# Mutations at a nanobody interface with a HicB-like antitoxin

The target was a bacterial HicB-like antitoxin from a toxin-antitoxin system, possibly one domain of the full protein. The site combined a largely acidic helical face with a neighbouring strand and loops. All structures and effects on binding were estimates from computational prediction, not measurements.

Target sequence: MKNNSKQIYNYTVILEKEADGGYHAFCPVLKGCHSQGDSFEEAIENITEAIELYIESLRADNQSIPKEDLIVKPLSILA

Starting nanobody (VHH) sequence: DVQLVESGGGLVQPGGSLRLSCAASESFSKTRAAAWYRQGPGEQRELVAVIFTGDKMIYADSVKGRFTISRDNAKNMVYLLMSNLRPEDTAVYYCNRRSGSPWGQGTQVTVSS

Predicted complex (target, then binder):
């Protein structure tokens, strides 16, 4: 059966503020999946598009789509 | 919303080269991932190459080693350099940010002797 499926994928995105006020965004589980934006909202929109395209490329190459097995833990360090 | 316009297609002999261009109406190549797709006669549209802002590039197996995707952030352009072209590369080529976004008119590439 041909399946034009859309599935929900849950991925963590990390945003890094840039010196000039914009944001760099990336998805750690999808190696090389990066974007930028002038605002937080723009960066989120752009990384969302990039993730969709990355998944599309994995499907086109008959590769499995990675499940996220990631833990993010903020640490407080006295130095 | 960004508009993407493809250009640079044409008629070329087998073994030849072409460079396709993707021009954007507003800032694009620096901030967003981009891809080239193609659709041959009677075929479904297929992904050809992807470029991310972090310099990762992904190619379909059928074009690997012959095609190069690149960007020029100063000109806000994305390119597809096609080398060693074959008749099966004949298609309308599209640039897009993902298959879920609206498609432009594309640019025709015809490879024949």
């Amino acid at each position: 059966m041909k399946n034009n499926s859309k599935q929900i994928y849950n991925y963590t995105v990390i945003l890094e503020k840039e010196a000039d006020g914009g944001y760099h965004a990336f998805c750690p589980v999808l190696k090389g999946c990066h974007s930028q934006g002038d605002s937080f909202e723009e960066a989120i929109e752009n990384i969302t598009e990039a993730i969709e395209l990355y998944i599309e490329s994995l499907r086109a190459d008959n590769q499995s789509i990675p499940k996220e097995d990631l833990i993010v833990k903020p640490l407080s360090i006295l130095a | 919303d960004v508009q993407l316009v493809e250009s640079g297609g044409g008629l070329v002999q087998p073994g030849g080269s072409l460079r396709l261009s993707c021009a954007a109406s507003e800032s694009f190549s620096k901030t967003r991932a981009a891809a080239w797709y193609r659709q041959g006669p009677g075929e479904q549209r297929e992904l050809v190459a992807v470029i991310f802002t972090g310099d990762k590039m992904i190619y379909a197996d059928s074009v690997k080693g012959r095609f190069t995707i690149s960007r020029d952030n100063a000109k806000n352009m994305v390119y597809l350099l096609m080398s060693n072209l074959r008749p099966e590369d004949t298609a309308v080529y599209y640039c897009n940010r993902r298959s879920g976004s609206p498609w432009g008119q594309g640019t025709q590439v015809t490879v024949s002797s």

Residues are numbered sequentially along each chain, not by an antibody convention. Initially, the binder's CDR1 and CDR2 reached the target strand at H34 to Q36 and the helix around A50, L53 and Y54, while CDR3 faced target E49, E52 and E56.

## The strand and adjoining helix

The variant combining T53Y in CDR2 with S99R in CDR3 was predicted to be beneficial and became the best design so far. The tyrosine gave up threonine's hydrogen bonds to the target backbone but lay across target H24, H34, S35 and Q36. The arginine exchanged serine's hydrogen bonds to target E56 for a salt bridge with E52. Broader coverage and complementary charge could each have contributed.

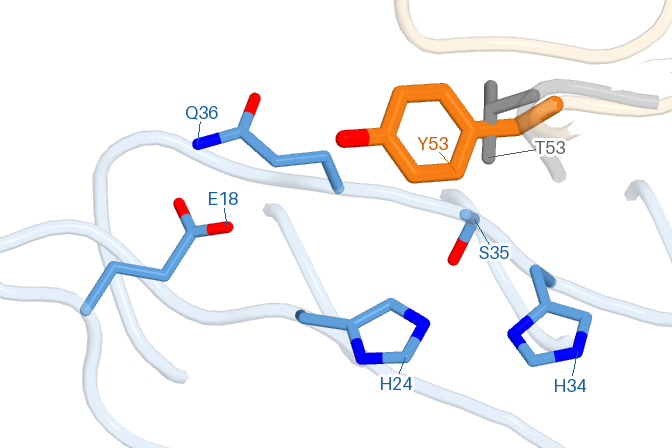
T53Y beside target E18, H24, H34, S35 and Q36, with the old side chain gray, the new one orange and target residues blue. These views use one predicted model apiece and draw its polar contacts as dashes; the text goes by what most predictions agree on, which may be fewer bonds.

In the A33Q variant, predicted recognition of the target was about equal to that of the best design so far. This CDR1 alanine had only grazed target L53, whereas glutamine rested against both A50 and L53. The added contact brought no clear benefit, and the mutation was set aside.

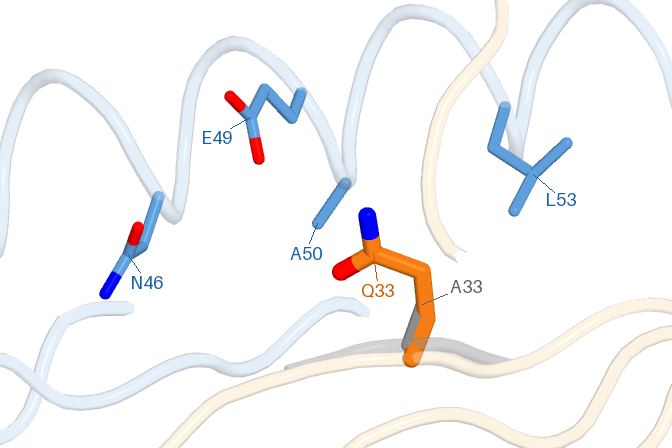
A33Q with target N46, E49, A50 and L53.

## CDR2, CDR3 and the helical face

In the model, K56Q with Y59N, both in CDR2, appeared to leave the binder worse at binding. Glutamine met target G32 as lysine had, and position 59 remained at the fringe of target D61. Binder L47 and K64 lost contact with target A60 and D61, respectively, suggesting an indirect effect.

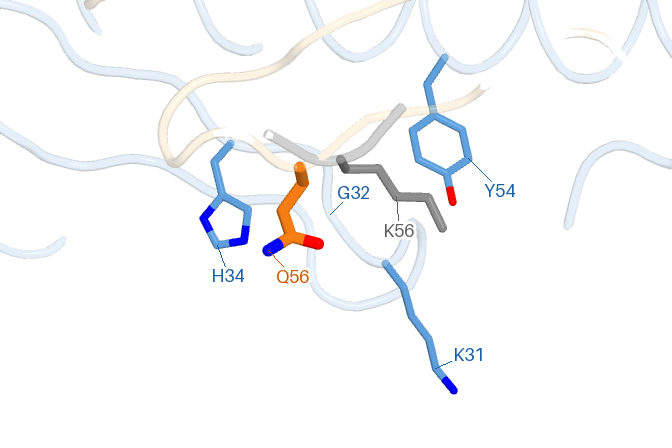
K56Q with target K31, G32, H34 and Y54.

Y59I alone pushed predicted binding downward. Neither side chain did more than brush target D61, so direct contacts did not explain the result. Binder L47 again lost target A60, and binder F52 lost L53. The tyrosine may have helped position its neighbours.

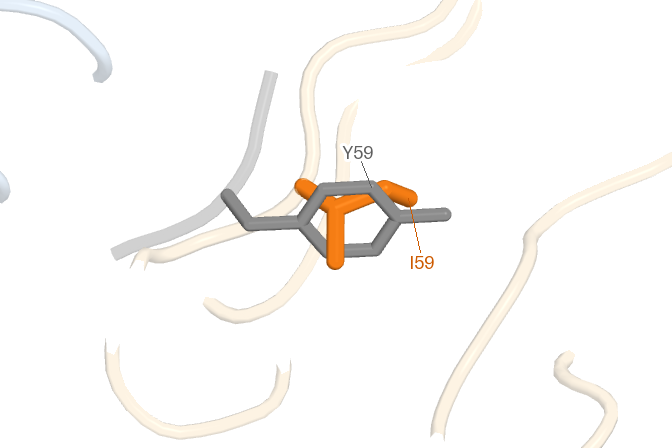
Y59I, with no target residue near enough to be drawn.

The CDR2 mutation I58R was predicted to be beneficial and was carried forward. Isoleucine had rested on target Y54 and S57. Arginine kept those contacts, reached L58, and added a hydrogen bond to S57 and a salt bridge with target D61. Its long stem and positive tip apparently suited a nonpolar patch bordered by an acid.

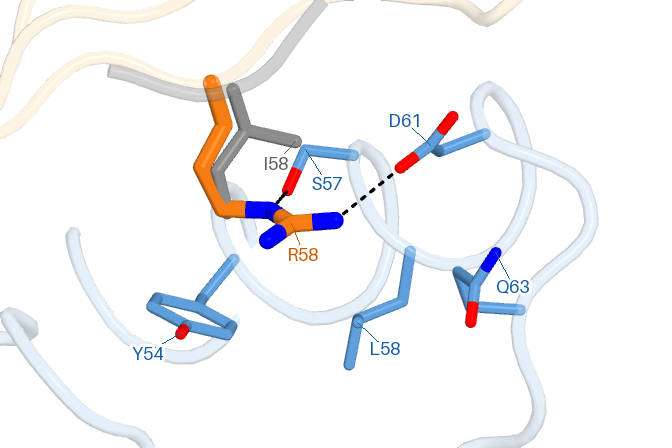
I58R with target Y54, S57, L58, D61 and Q63.

In the Y59R and R99L variant, modelled recognition was far poorer than in the best design so far. Binder R99, by then paired with target E56, became a leucine that touched E49 but could not form a salt bridge. Position 59 stayed peripheral, yet neighbouring R58 lost its bridge to target D61. Either mutation, or both, could have caused the decline.

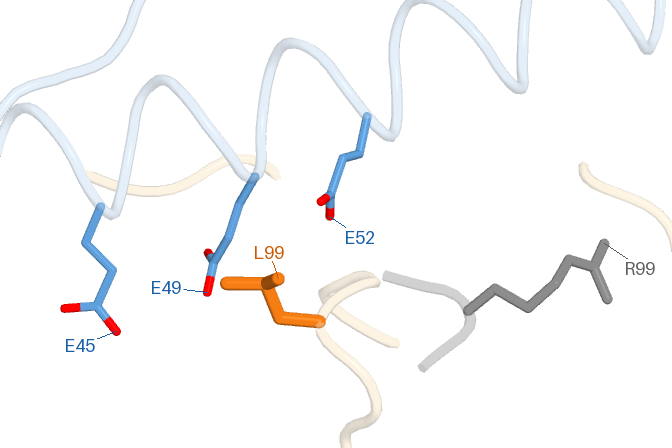
R99L with target E45, E49 and E52, the old binder superimposed on the new pose.

R58Q together with R97I in CDR3 appeared to weaken binding in the model. Glutamine formed hydrogen bonds to target Y54 and S57 but lacked arginine's contact with L58 and its bridge to D61. Binder R97 had only skimmed target L53, and isoleucine made no stable contact. The losses at position 58 offered the more visible explanation, although neither mutation was tested alone.

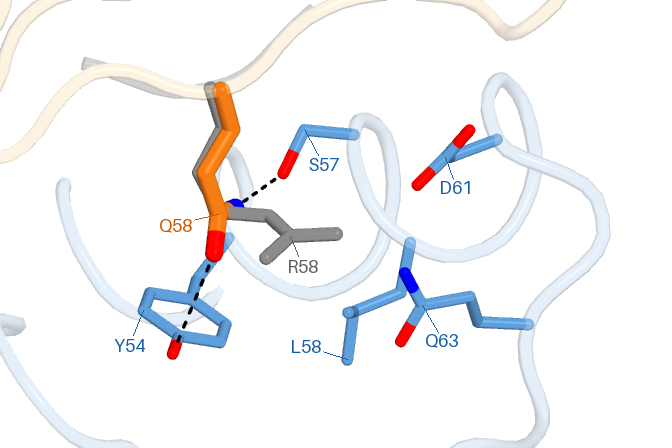
R58Q with target Y54, S57, L58, D61 and Q63.

## The central patch and its borders

R32E in CDR1 with F52N in CDR2 pushed predicted binding sharply downward, leaving no reliable bound arrangement. Binder R32 had touched target N46 and paired with E49, while F52 had covered A50, L53 and Y54. Placing a negative charge near acids and a small polar group on a hydrophobic patch were both plausible causes.

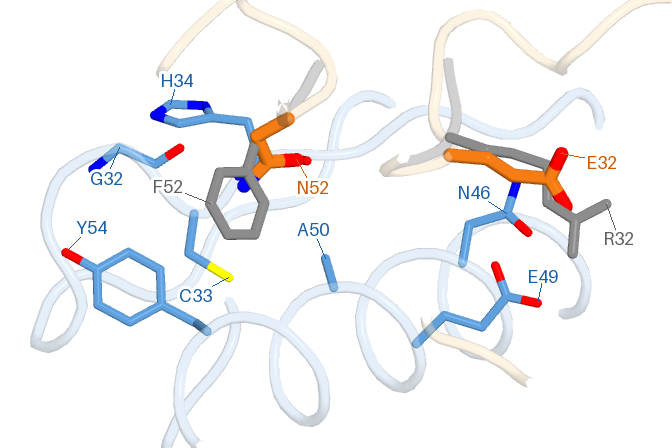
F52N and R32E, laid onto the earlier design's pose, with target G32, C33, H34, N46, E49, A50 and Y54.

The combination of A33Q and K56F was predicted to be beneficial, and both mutations were retained. Where alanine had touched target A50, glutamine also reached L53 and hydrogen-bonded to S35 and the N46 backbone. Phenylalanine extended lysine's contact with target G32 to K31 and Y54. These gains came as binder T31 left target Q36 and R32 lost its bridge to E49. The earlier neutral result for A33Q pointed toward the aromatic ring, but that test had used a different background.

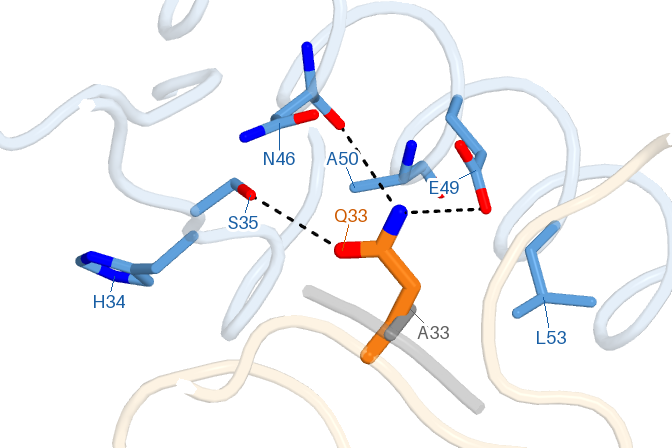
A33Q with target H34, S35, N46, E49, A50 and L53.

In the Y53S and R58E variant, predicted recognition fell below that of the best design so far. Serine bonded backbone to backbone with target H34 but lacked tyrosine's reach to H24 and Q36. Glutamate retained contact with target S57, lost Y54 and L58, and put a like charge beside D61, where arginine had made a salt bridge. New contacts from binder S29 and K30 apparently did not compensate.

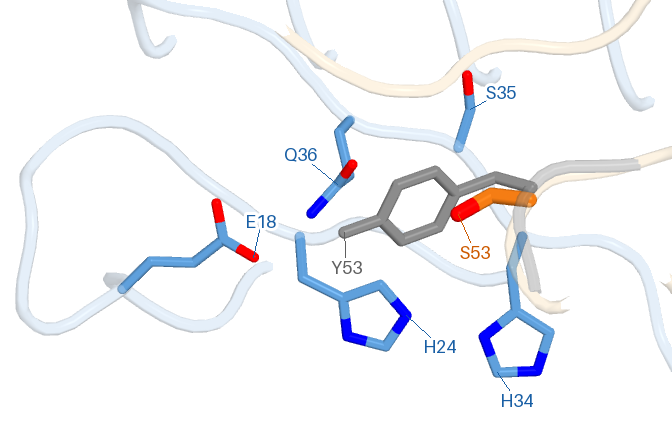
Y53S with target E18, H24, H34, S35 and Q36.

In the model, T31I in CDR1 with R98A in CDR3 appeared to improve binding, and the pair was carried forward. Neither residue at position 31 held a stable contact. Alanine merely touched target E49, giving up arginine's salt bridge to it and hydrogen bond to N46. Elsewhere, binder R32 gained a bridge to target D38, and F52 gained contact with C33. The mutated residues' own contacts did not explain the improvement, which may have reflected resettling of the loops.

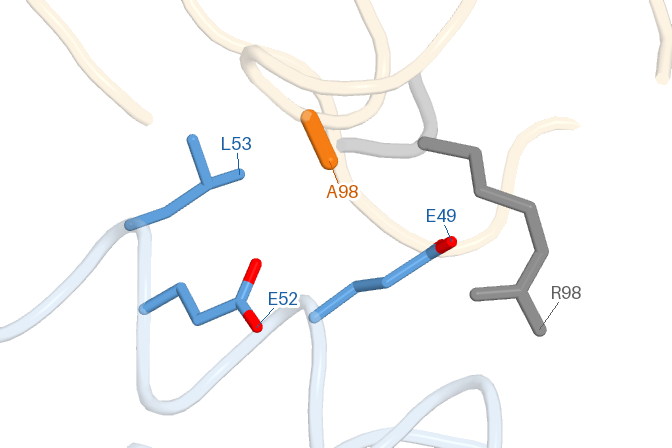
R98A with target E49, E52 and L53, the old binder superimposed on the new pose.

F52A alone drove predicted binding steeply downward. The phenylalanine had contacted target C33, A50, L53 and Y54, whereas alanine only grazed G32 and H34. Binder Q33 picked up contacts with target N46 and E49, but these apparently could not replace a ring filling the hydrophobic centre.

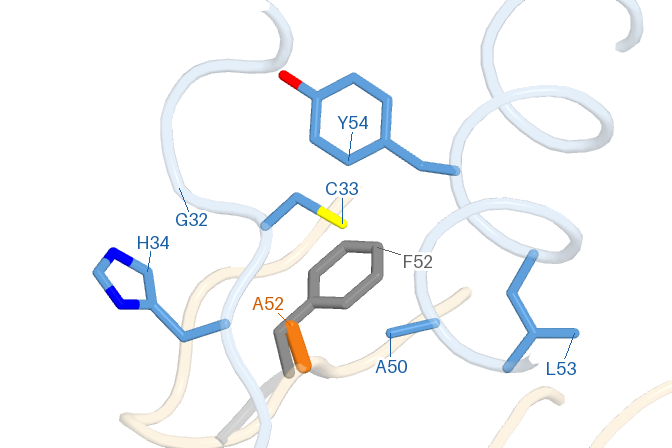
F52A with target G32, C33, H34, A50, L53 and Y54.

## CDR1 and CDR2 along the strand

The variant carrying R32F and Y59M was predicted to be detrimental. Binder R32 had hydrogen-bonded to target Q36 and formed salt bridges with D38 and E42, and phenylalanine kept only the packing against Q36. Methionine at 59 barely reached the target. Lost charge pairing was a plausible cause, though replacing Y59 alone had also been unfavourable.

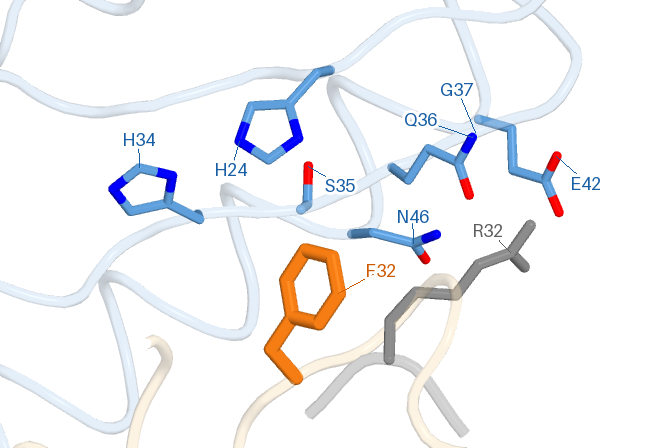
R32F with target H24, H34, S35, Q36, G37, E42 and N46.

In the R32E and Y53N variant, computed recognition was poorer than in the best design so far. Glutamate still touched target Q36 but lost arginine's hydrogen bond and its bridges to D38 and E42. Asparagine retained target H34 and S35, without tyrosine's contacts to H24 and Q36 or the backbone bond to H34. Both mutations thus thinned the contacts around the strand.

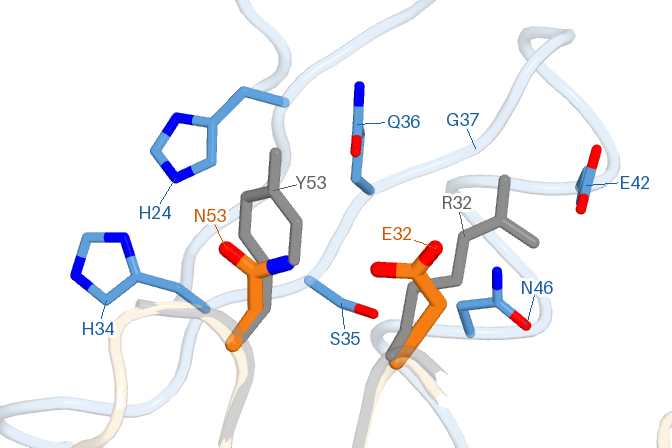
Y53N and R32E with target H24, H34, S35, Q36, G37, E42 and N46.

Q33F with Y59E appeared to leave the modelled binder worse at binding. Phenylalanine lay against target E49 and L53 but could not reproduce glutamine's hydrogen bonds to S35 and the N46 backbone, and binder Y53 lost its backbone bond to H34. Glutamate at 59 remained marginal, near the similarly charged target D61. The mutations' separate effects were unresolved.

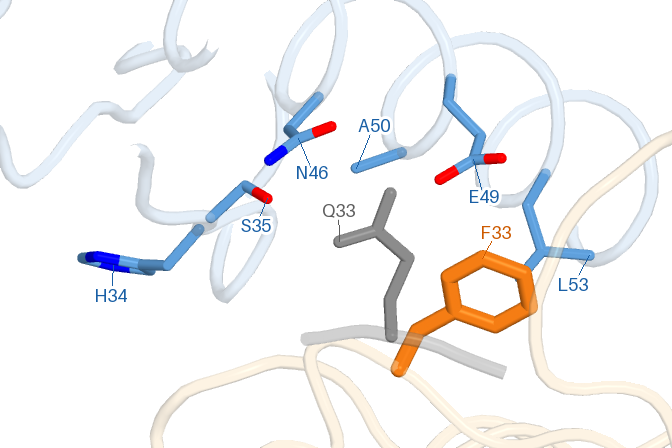
Q33F with target H34, S35, N46, E49, A50 and L53.

Y53A with F56V lowered predicted binding. Alanine preserved the backbone bond to target H34 but lost tyrosine's reach to H24 and Q36. Valine touched only target G32, whereas phenylalanine had also covered K31 and Y54. The smaller side chains probably left too much of this surface uncovered.

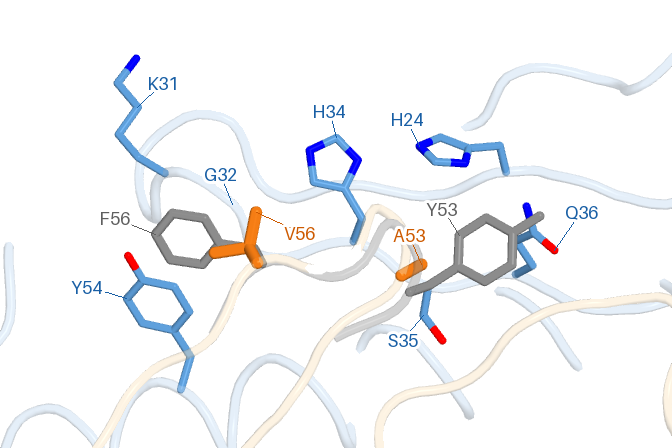
Y53A and F56V with target H24, K31, G32, H34, S35, Q36 and Y54.

## The interface as a whole

The best design overall carried T31I, A33Q, T53Y, K56F, I58R, R98A and S99R. It was predicted to bind far better than the starting nanobody, with a confidently modelled interface.

Final sequence: DVQLVESGGGLVQPGGSLRLSCAASESFSKIRQAAWYRQGPGEQRELVAVIFYGDFMRYADSVKGRFTISRDNAKNMVYLLMSNLRPEDTAVYYCNRARGSPWGQGTQVTVSS

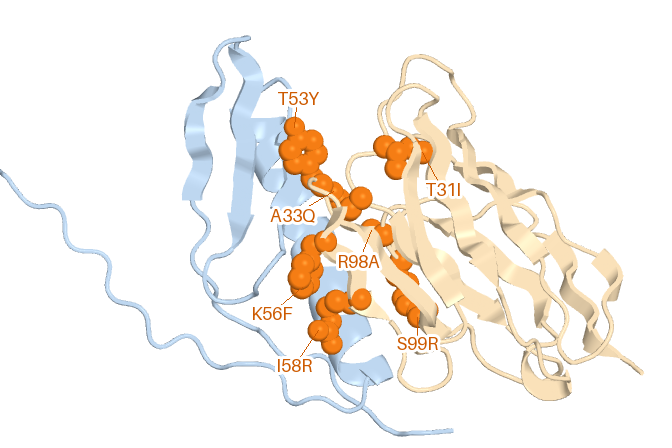
The final complex, with the target pale blue, the binder pale orange and side chains differing from the start as orange spheres.

The predictions favoured an aromatic centre bordered by positive charges. The clearest single-mutation evidence supported binder F52 on the hydrophobic patch around target A50, L53 and Y54, and R58 reaching target D61. Paired mutations supported aromatic rings at binder 53, over the target strand, and 56, over the K31 and G32 loop. They also favoured arginines at binder 32, facing target D38 and E42, and 99, facing E56. Binder Q33 supplied hydrogen bonds between the target strand and helix, while R97 ended up paired with target E49.

The predictions disfavoured shrinking the aromatic residues, placing acids at binder 32 or 58, and replacing Y59, although it scarcely touched the target. Positive charge was not needed at every position facing an acid, since the favoured design had alanine at binder 98.